Mutating a Minibinder Against a GGDEF Domain-Containing Protein

The target was a bacterial GGDEF domain-containing protein with the sequence: MRKQLVELNQENIRLIRLLQETNVRLLQDTLTGIPNRLAYEEWLQQEFQRWIRFGNPLTFLIWDIDHFKQINDQYGHATGDLVLRNIASQLAGRIRSTDFVARFGGEEFVMLLPGADIEAALQLANQIRVGIAEFDNAEMNIPVTISCGLTDFQPGDSPQSVFDRADRALYQAKREGRNRCTTG

The starting binder had the sequence: SRLFLALLLFRFYLQLQAGKFSEEVNKDFRDMISDFLDEENQKIGYKVVDSVEKNGPESFIEIMKKVL

Predicted starting complex, target first:
């Protein structure tokens, strides 16, 4: 047991060195372990070029944890960190290997769904949202909900125009009572 | 680019860590390697995916040592 633990720790050190040479540490959100904002920007560039070239459906989603500041204020940042890790795990666990998810910032996550039209993406988003609302989050049994704004790429779009349209849809979801997914 | 290769392999690793090891996942990553990477980086990507398919997900670390 102690010898196995020492060997596992040595393998983790070697993995870290190997990943540093491939710049993986620059691409990973350290809290949640999923891709970070830089990774999203790199992935988006390639997916956007593929969409320009071939025109297959591509849907973009922005997620924001409802009342996350209140969770931190009431339960402390350690609890907020557990919520972030749980949400990231649920988002990543519900998408296919060709789909992409990243933590964009504090309490925001982004997704890219190649091959999904807006109706399919909305169905998936609502399944994820409901699953998060029904899950017993954290050891503290804290109710957590999430809101989503989503849009598909349309002729004439830039990455920024798609982001802005999804962000406006997210803002509308929050205004309408949160715990909902809104298309833009 | 070399950064995008790293991103693809990182994403593949995350699938393996989640226990998602299957013919479908391997095919998806081969397709993405083919679609997104230049020829030099494709060779590296295929070597990693092929090794994991043949030798199991535990071989990821071993093959990454060889392709660097």
């Amino acid at each position: 047991m102690r010898k196995q633990l020492v060997e596992l720790n040595q393998e983790n050190i070697r993995l870290i060195r190997l990943l540093q040479e491939t710049n993986v540490r620059l691409l990973q959100d350290t809290l949640t372990g999923i891709p970070n904002r830089l990774a999203y920007e790199e992935w988006l560039q390639q997916e956007f070029q593929r969409w320009i070239r071939f025109g297959n459906p591509l849907t973009f989603l922005i997620w924001d944890i409802d009342h996350f500041k209140q969770i931190n204020d009431q339960y402390g940042h350690a609890t907020g960190d557990l919520v972030l890790r749980n949400i990231a795990s649920q988002l990543a666990g519900r998408i296919r290997s060709t789909d992409f998810v990243a933590r964009f910032g504090g309490e925001e996550f982004v997704m890219l769904l190649p091959g999904a039209d807006i109706e399919a993406a909305l169905q998936l988003a609502n399944q994820i949202r409901v699953g998060i609302a029904e899950f017993d989050n954290a050891e503290m049994n804290i109710p957590v909900t999430i809101s989503c704004g989503l849009t598909d790429f349309q002729p004439g779009d830039s990455p920024q125009s798609v982001f802005d349209r999804a962000d406006r849809a997210l803002y509308q979801a929050k205004r309408e009572g949160r715990n909902r997914c809104t298309t833009g | 680019s070399r950064l995008f290769l790293a991103l693809l392999l990182f994403r593949f690793y995350l699938q393996l860590q989640a226990g998602k090891f299957s013919e479908e996942v391997n095919k998806d990553f081969r397709d993405m390697i083919s679609d997104f990477l230049d020829e030099e980086n494709q060779k590296i990507g295929y070597k990693v995916v092929d090794s994991v398919e043949k030798n199991g997900p535990e071989s990821f670390i071993e093959i990454m040592k060889k392709v660097l």

All structures and outcomes here were computed, and none was confirmed by experiment.

The first mutation was L7R, in the binder's first helix, where leucine lay against target L27, A39 and W43. Modelled with the target, the variant was seemingly a far weaker binder than the starting design. It had no reliable placement, probably because a charged side chain was costly to bury among these nonpolar residues.

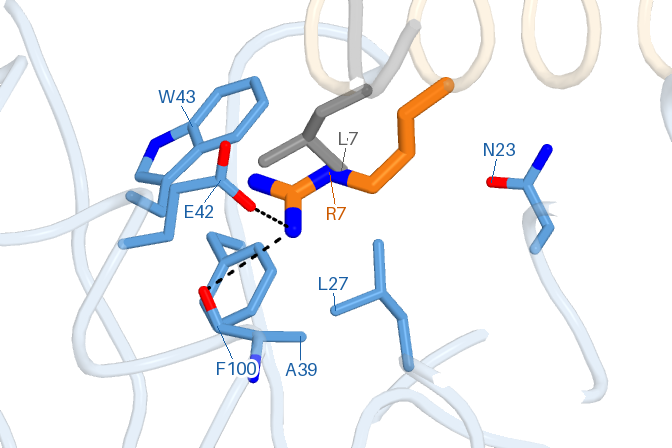
L7R near target L27, A39 and W43, with the old side chain gray, the new one orange and target residues blue. The close-ups each come from a single predicted structure, whose polar contacts are dashed; the text goes by what most predictions agree on, which may be fewer bonds.

F29V changed a residue in the second helix that only grazed target S97. The variant was predicted to perform far worse than the running best, still the starting design, and could not be docked with confidence. So slight a contact did not explain the loss; the ring may have supported the binder's own fold.

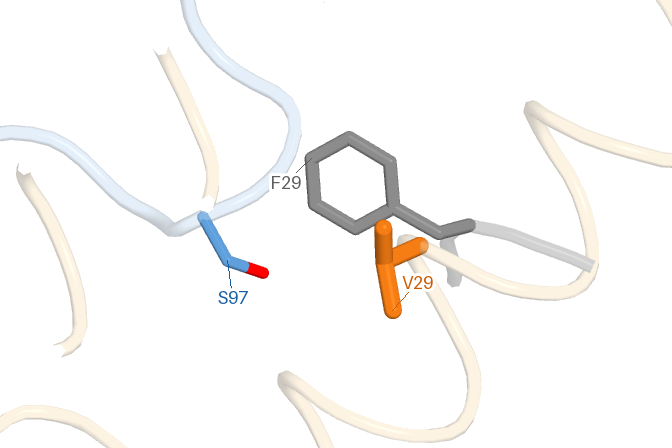
F29V beside target S97.

R11K replaced a first-helix arginine that rested on target W43 and F100 and hydrogen-bonded to the backbone of S97 and D99. The variant was predicted to be a stronger binder and became the running best. Lysine kept the same contacts, so they did not explain the gain, though its smaller charged tip may have fitted the backbone carbonyls more easily.

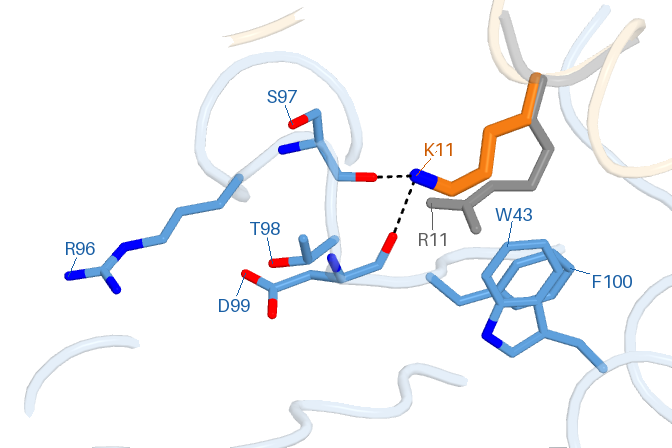
R11K with target W43, S97, D99 and F100.

The next variant combined L3D, M32Y and K65E. Binder L3 touched target L27 and E42, M32 touched W43 and T98, and K65 brushed Q20. Together, the mutations were predicted to weaken binding greatly. The binder shifted, Y32 added a hydrogen bond to the T98 backbone, and E65 met L18. D3 sat near the like charge of E42, a plausible penalty, although no mutation could be singled out.

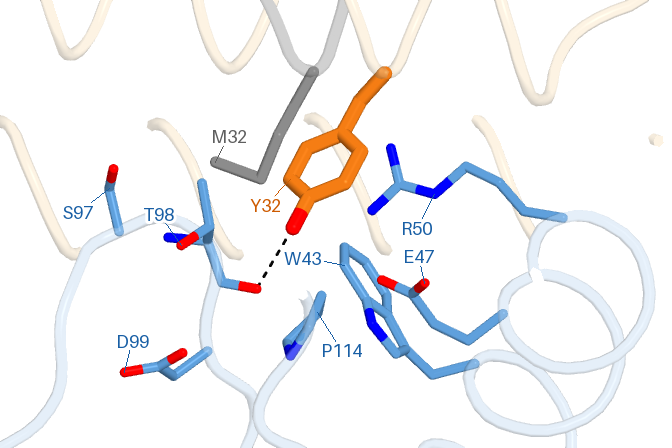
M32Y with target W43, R50 and T98.

L7E, D28L and L68Q were tried together. Binder L7 occupied the nonpolar patch at target W43, D28 hydrogen-bonded to S97 and touched T98, and L68 had no consistent partner. The predictions suggested a binder far less potent than the running best, with no dependable docking. A charge at position 7 was again suspect, but leucine at 28 also could not form aspartate's hydrogen bond.

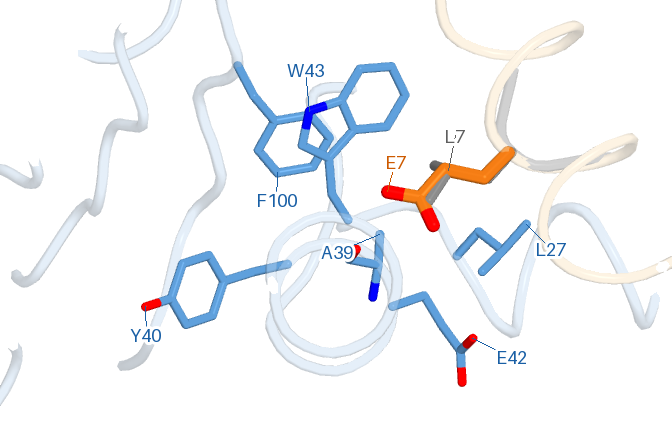
L7E laid onto the earlier design's pose, near target L27, A39 and W43.

N26V and M32D both altered the second helix, where N26 made no lasting target contact and M32 lay against target W43 and T98. With this pair, binding was expected to increase, and both mutations were carried forward. V26 remained off the interface, while D32 lightly touched W43 and R50. The binder shifted, bringing its R2 against target L18 and T22 and its L5 against L18. An acid near R50 or the new seating may have helped, but the two mutations were not separated.

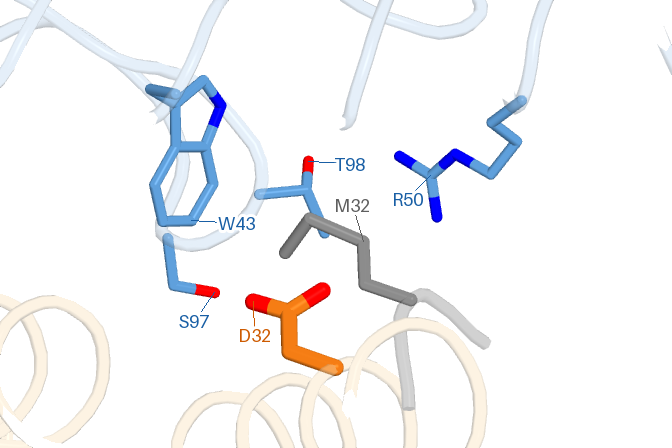
M32D with target W43, R50 and T98.

E24Q and N41E came next. Binder E24 skimmed target S97, and N41, in the third helix, had no regular partner. In the modelled complex, the variant seemed no different as a binder, and neither mutation was kept. Q24 still only skimmed S97 and E41 found no partner, suggesting that these peripheral charges mattered little.

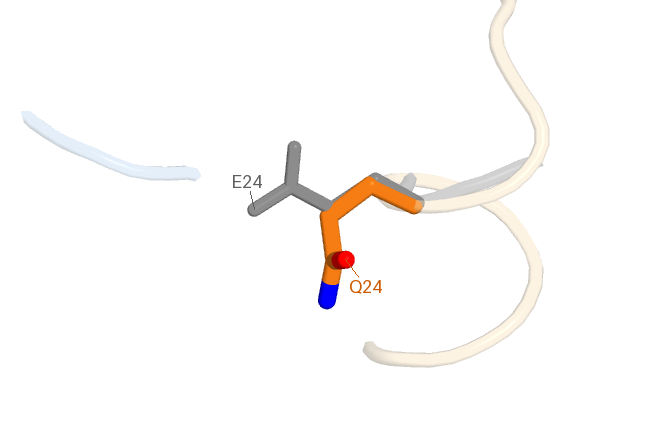
E24Q, with no target residue close enough to be drawn.

R2F and L68S changed opposite ends of the binder. R2 touched target L18 and T22, and L68 by now lay against V24, R25 and Q28. The variant was predicted to perform worse than the running best. F2 retained only L18, and the small, polar S68 hardly reached its neighbors. Reduced coverage at either end could have been responsible.

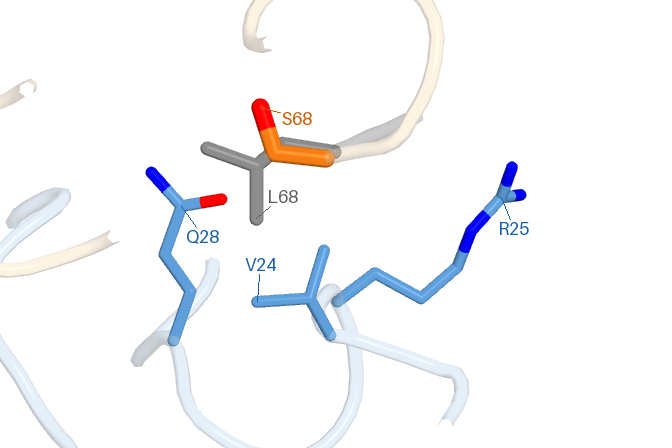
L68S with target V24, R25 and Q28.

V48Y enlarged a third-helix residue that rested on target L15. The variant was predicted to be no different from the running best in binding and was set aside. Tyrosine kept that contact and hydrogen-bonded to the L15 backbone, but binder K47 lost its salt bridge with target E11 and approached the like charge of R14. Gains and losses may have cancelled.

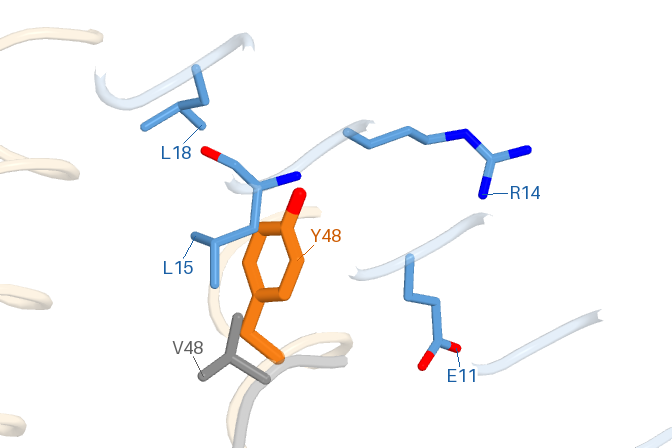
V48Y with target E11, R14 and L15.

L68M replaced the terminal leucine lying against target V24, R25 and Q28. It was predicted to leave binding essentially unchanged and was not adopted. Methionine reached the same residues, so another sizeable nonpolar side chain apparently served equally well.

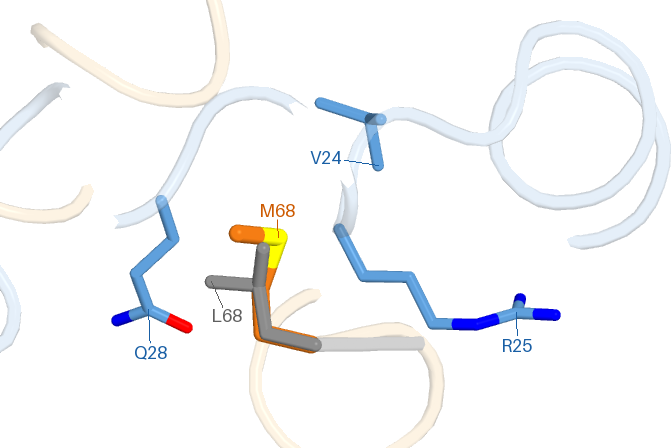
L68M with target V24, R25 and Q28.

Another variant joined L3H, K11R and D32I. Binder L3 touched target L27 and E42, K11 lay on W43 and F100 while bonding to the S97 and D99 backbone, and D32 grazed W43 and R50. The combination was predicted to render the binder far less potent. H3 made only faint contacts, R11 matched lysine's, and I32 settled against W43 and T98. Reversing R11K probably contributed, given its earlier result alone, but the looser fit at position 3 and the lost acid at 32 might have too.

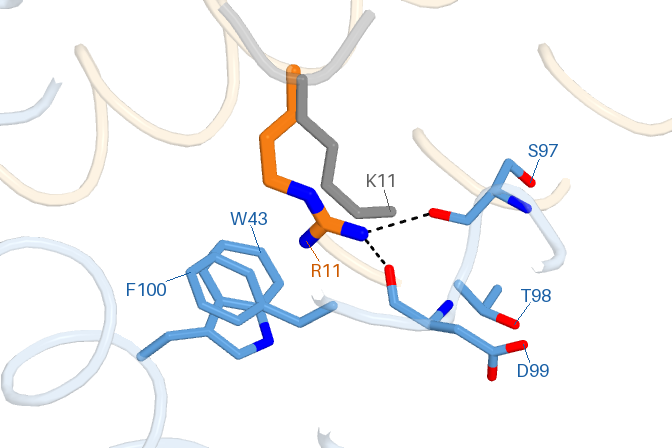
K11R with target W43, S97, D99 and F100.

F10Q replaced a first-helix ring that lay against target L27, Q28, I34 and P35. Binding was expected to decrease sharply relative to the running best, and no credible complex emerged. A polar, flexible glutamine presumably could not cover this largely nonpolar surface as the broad ring had.

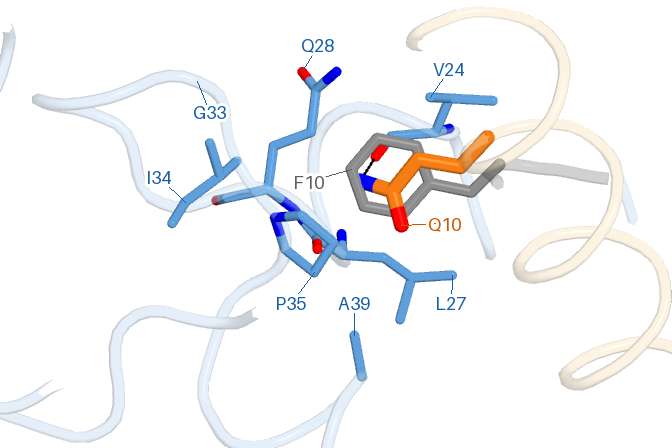
F10Q with target L27, Q28, I34 and P35.

L3R altered the binder leucine beside target L27 and E42. As modelled, the variant was seemingly no stronger or weaker, and leucine was retained. Arginine gave up L27 but formed a salt bridge with E42 and a hydrogen bond to the T22 backbone. These polar contacts may simply have repaid the lost nonpolar one.

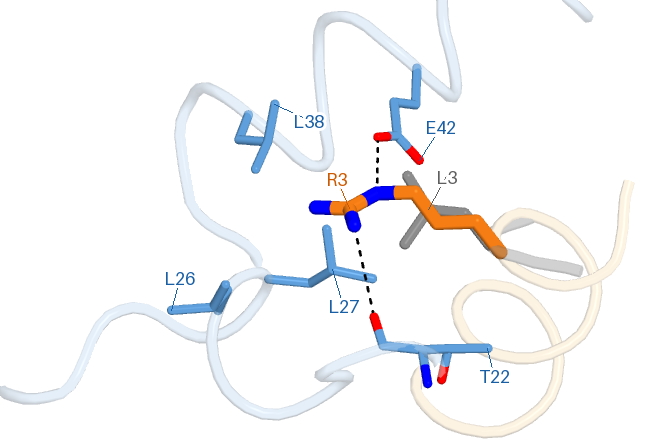
L3R with target T22, L27 and E42.

Q15W, E24Q and S51N were introduced together. Binder Q15, in the first helix, touched target S97, E24 brushed the same residue, and S51 brushed target L8. The variant was predicted to outperform the running best, and all three mutations were carried forward. W15 spread across target I95, R96 and S97, whereas Q24 remained marginal and N51 had no stable contact. The large ring's wider coverage of this loop was the likeliest explanation, especially as E24Q had appeared in a neutral variant, but Q15W was never tested alone.

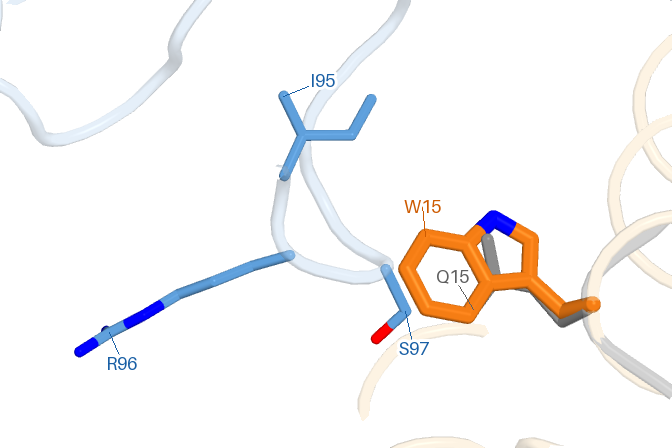
Q15W with target I95, R96 and S97.

L8K changed a first-helix leucine that leaned on target W43. The variant was predicted to be a far weaker binder than the running best. Lysine still touched W43 and added a hydrogen bond to Q46, but binder F4 lost contact with W43. The new bond apparently did not compensate for placing a charge in this nonpolar cluster.

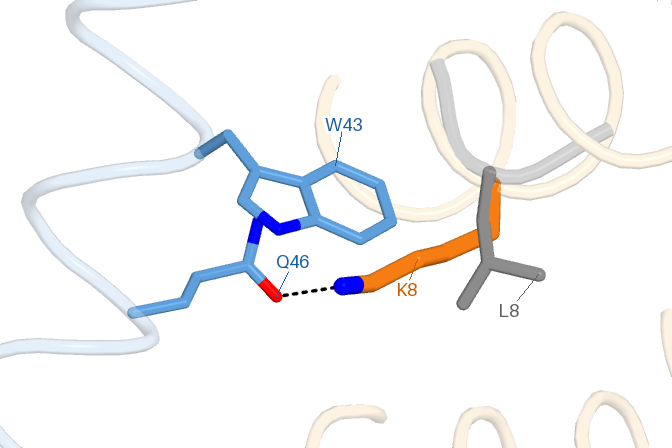
L8K with target W43 and Q46.

The best design overall carried R11K, Q15W, E24Q, N26V, M32D and S51N. Its complex was confidently modelled, and it was predicted to bind far better than the starting design.

Its sequence was: SRLFLALLLFKFYLWLQAGKFSEQVVKDFRDDISDFLDEENQKIGYKVVDNVEKNGPESFIEIMKKVL

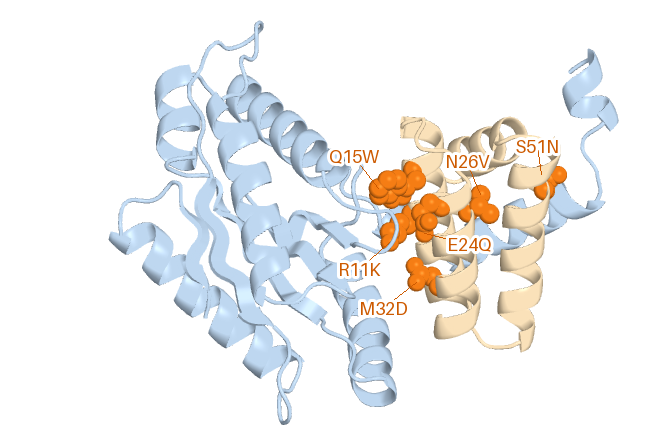
The final complex, with the target pale blue, the binder pale orange and side chains that differ from the start as orange spheres.

For this target, the predictions favored a nonpolar first-helix face, with binder L7 and L8 against target W43 and the F10 ring over L27 and P35. Beside it, they preferred lysine to arginine at position 11, bonding to the S97 and D99 backbone. Phenylalanine was best retained at 29 despite its slight contact. With less certainty, because they arrived alongside other mutations, the predictions favored tryptophan at 15 over the target's I95–S97 loop and aspartate at 32, which formed a salt bridge with target R50 in the final complex.

The edges were more tolerant, accepting leucine or arginine at binder position 3, valine or tyrosine at 48, and leucine or methionine at 68. The changes to avoid were charges at 7 or 8, a polar replacement for F10, a small residue such as valine at 29, and possibly an acid at 3 facing target E42. An added hydrogen bond or salt bridge did not by itself ensure better predicted binding.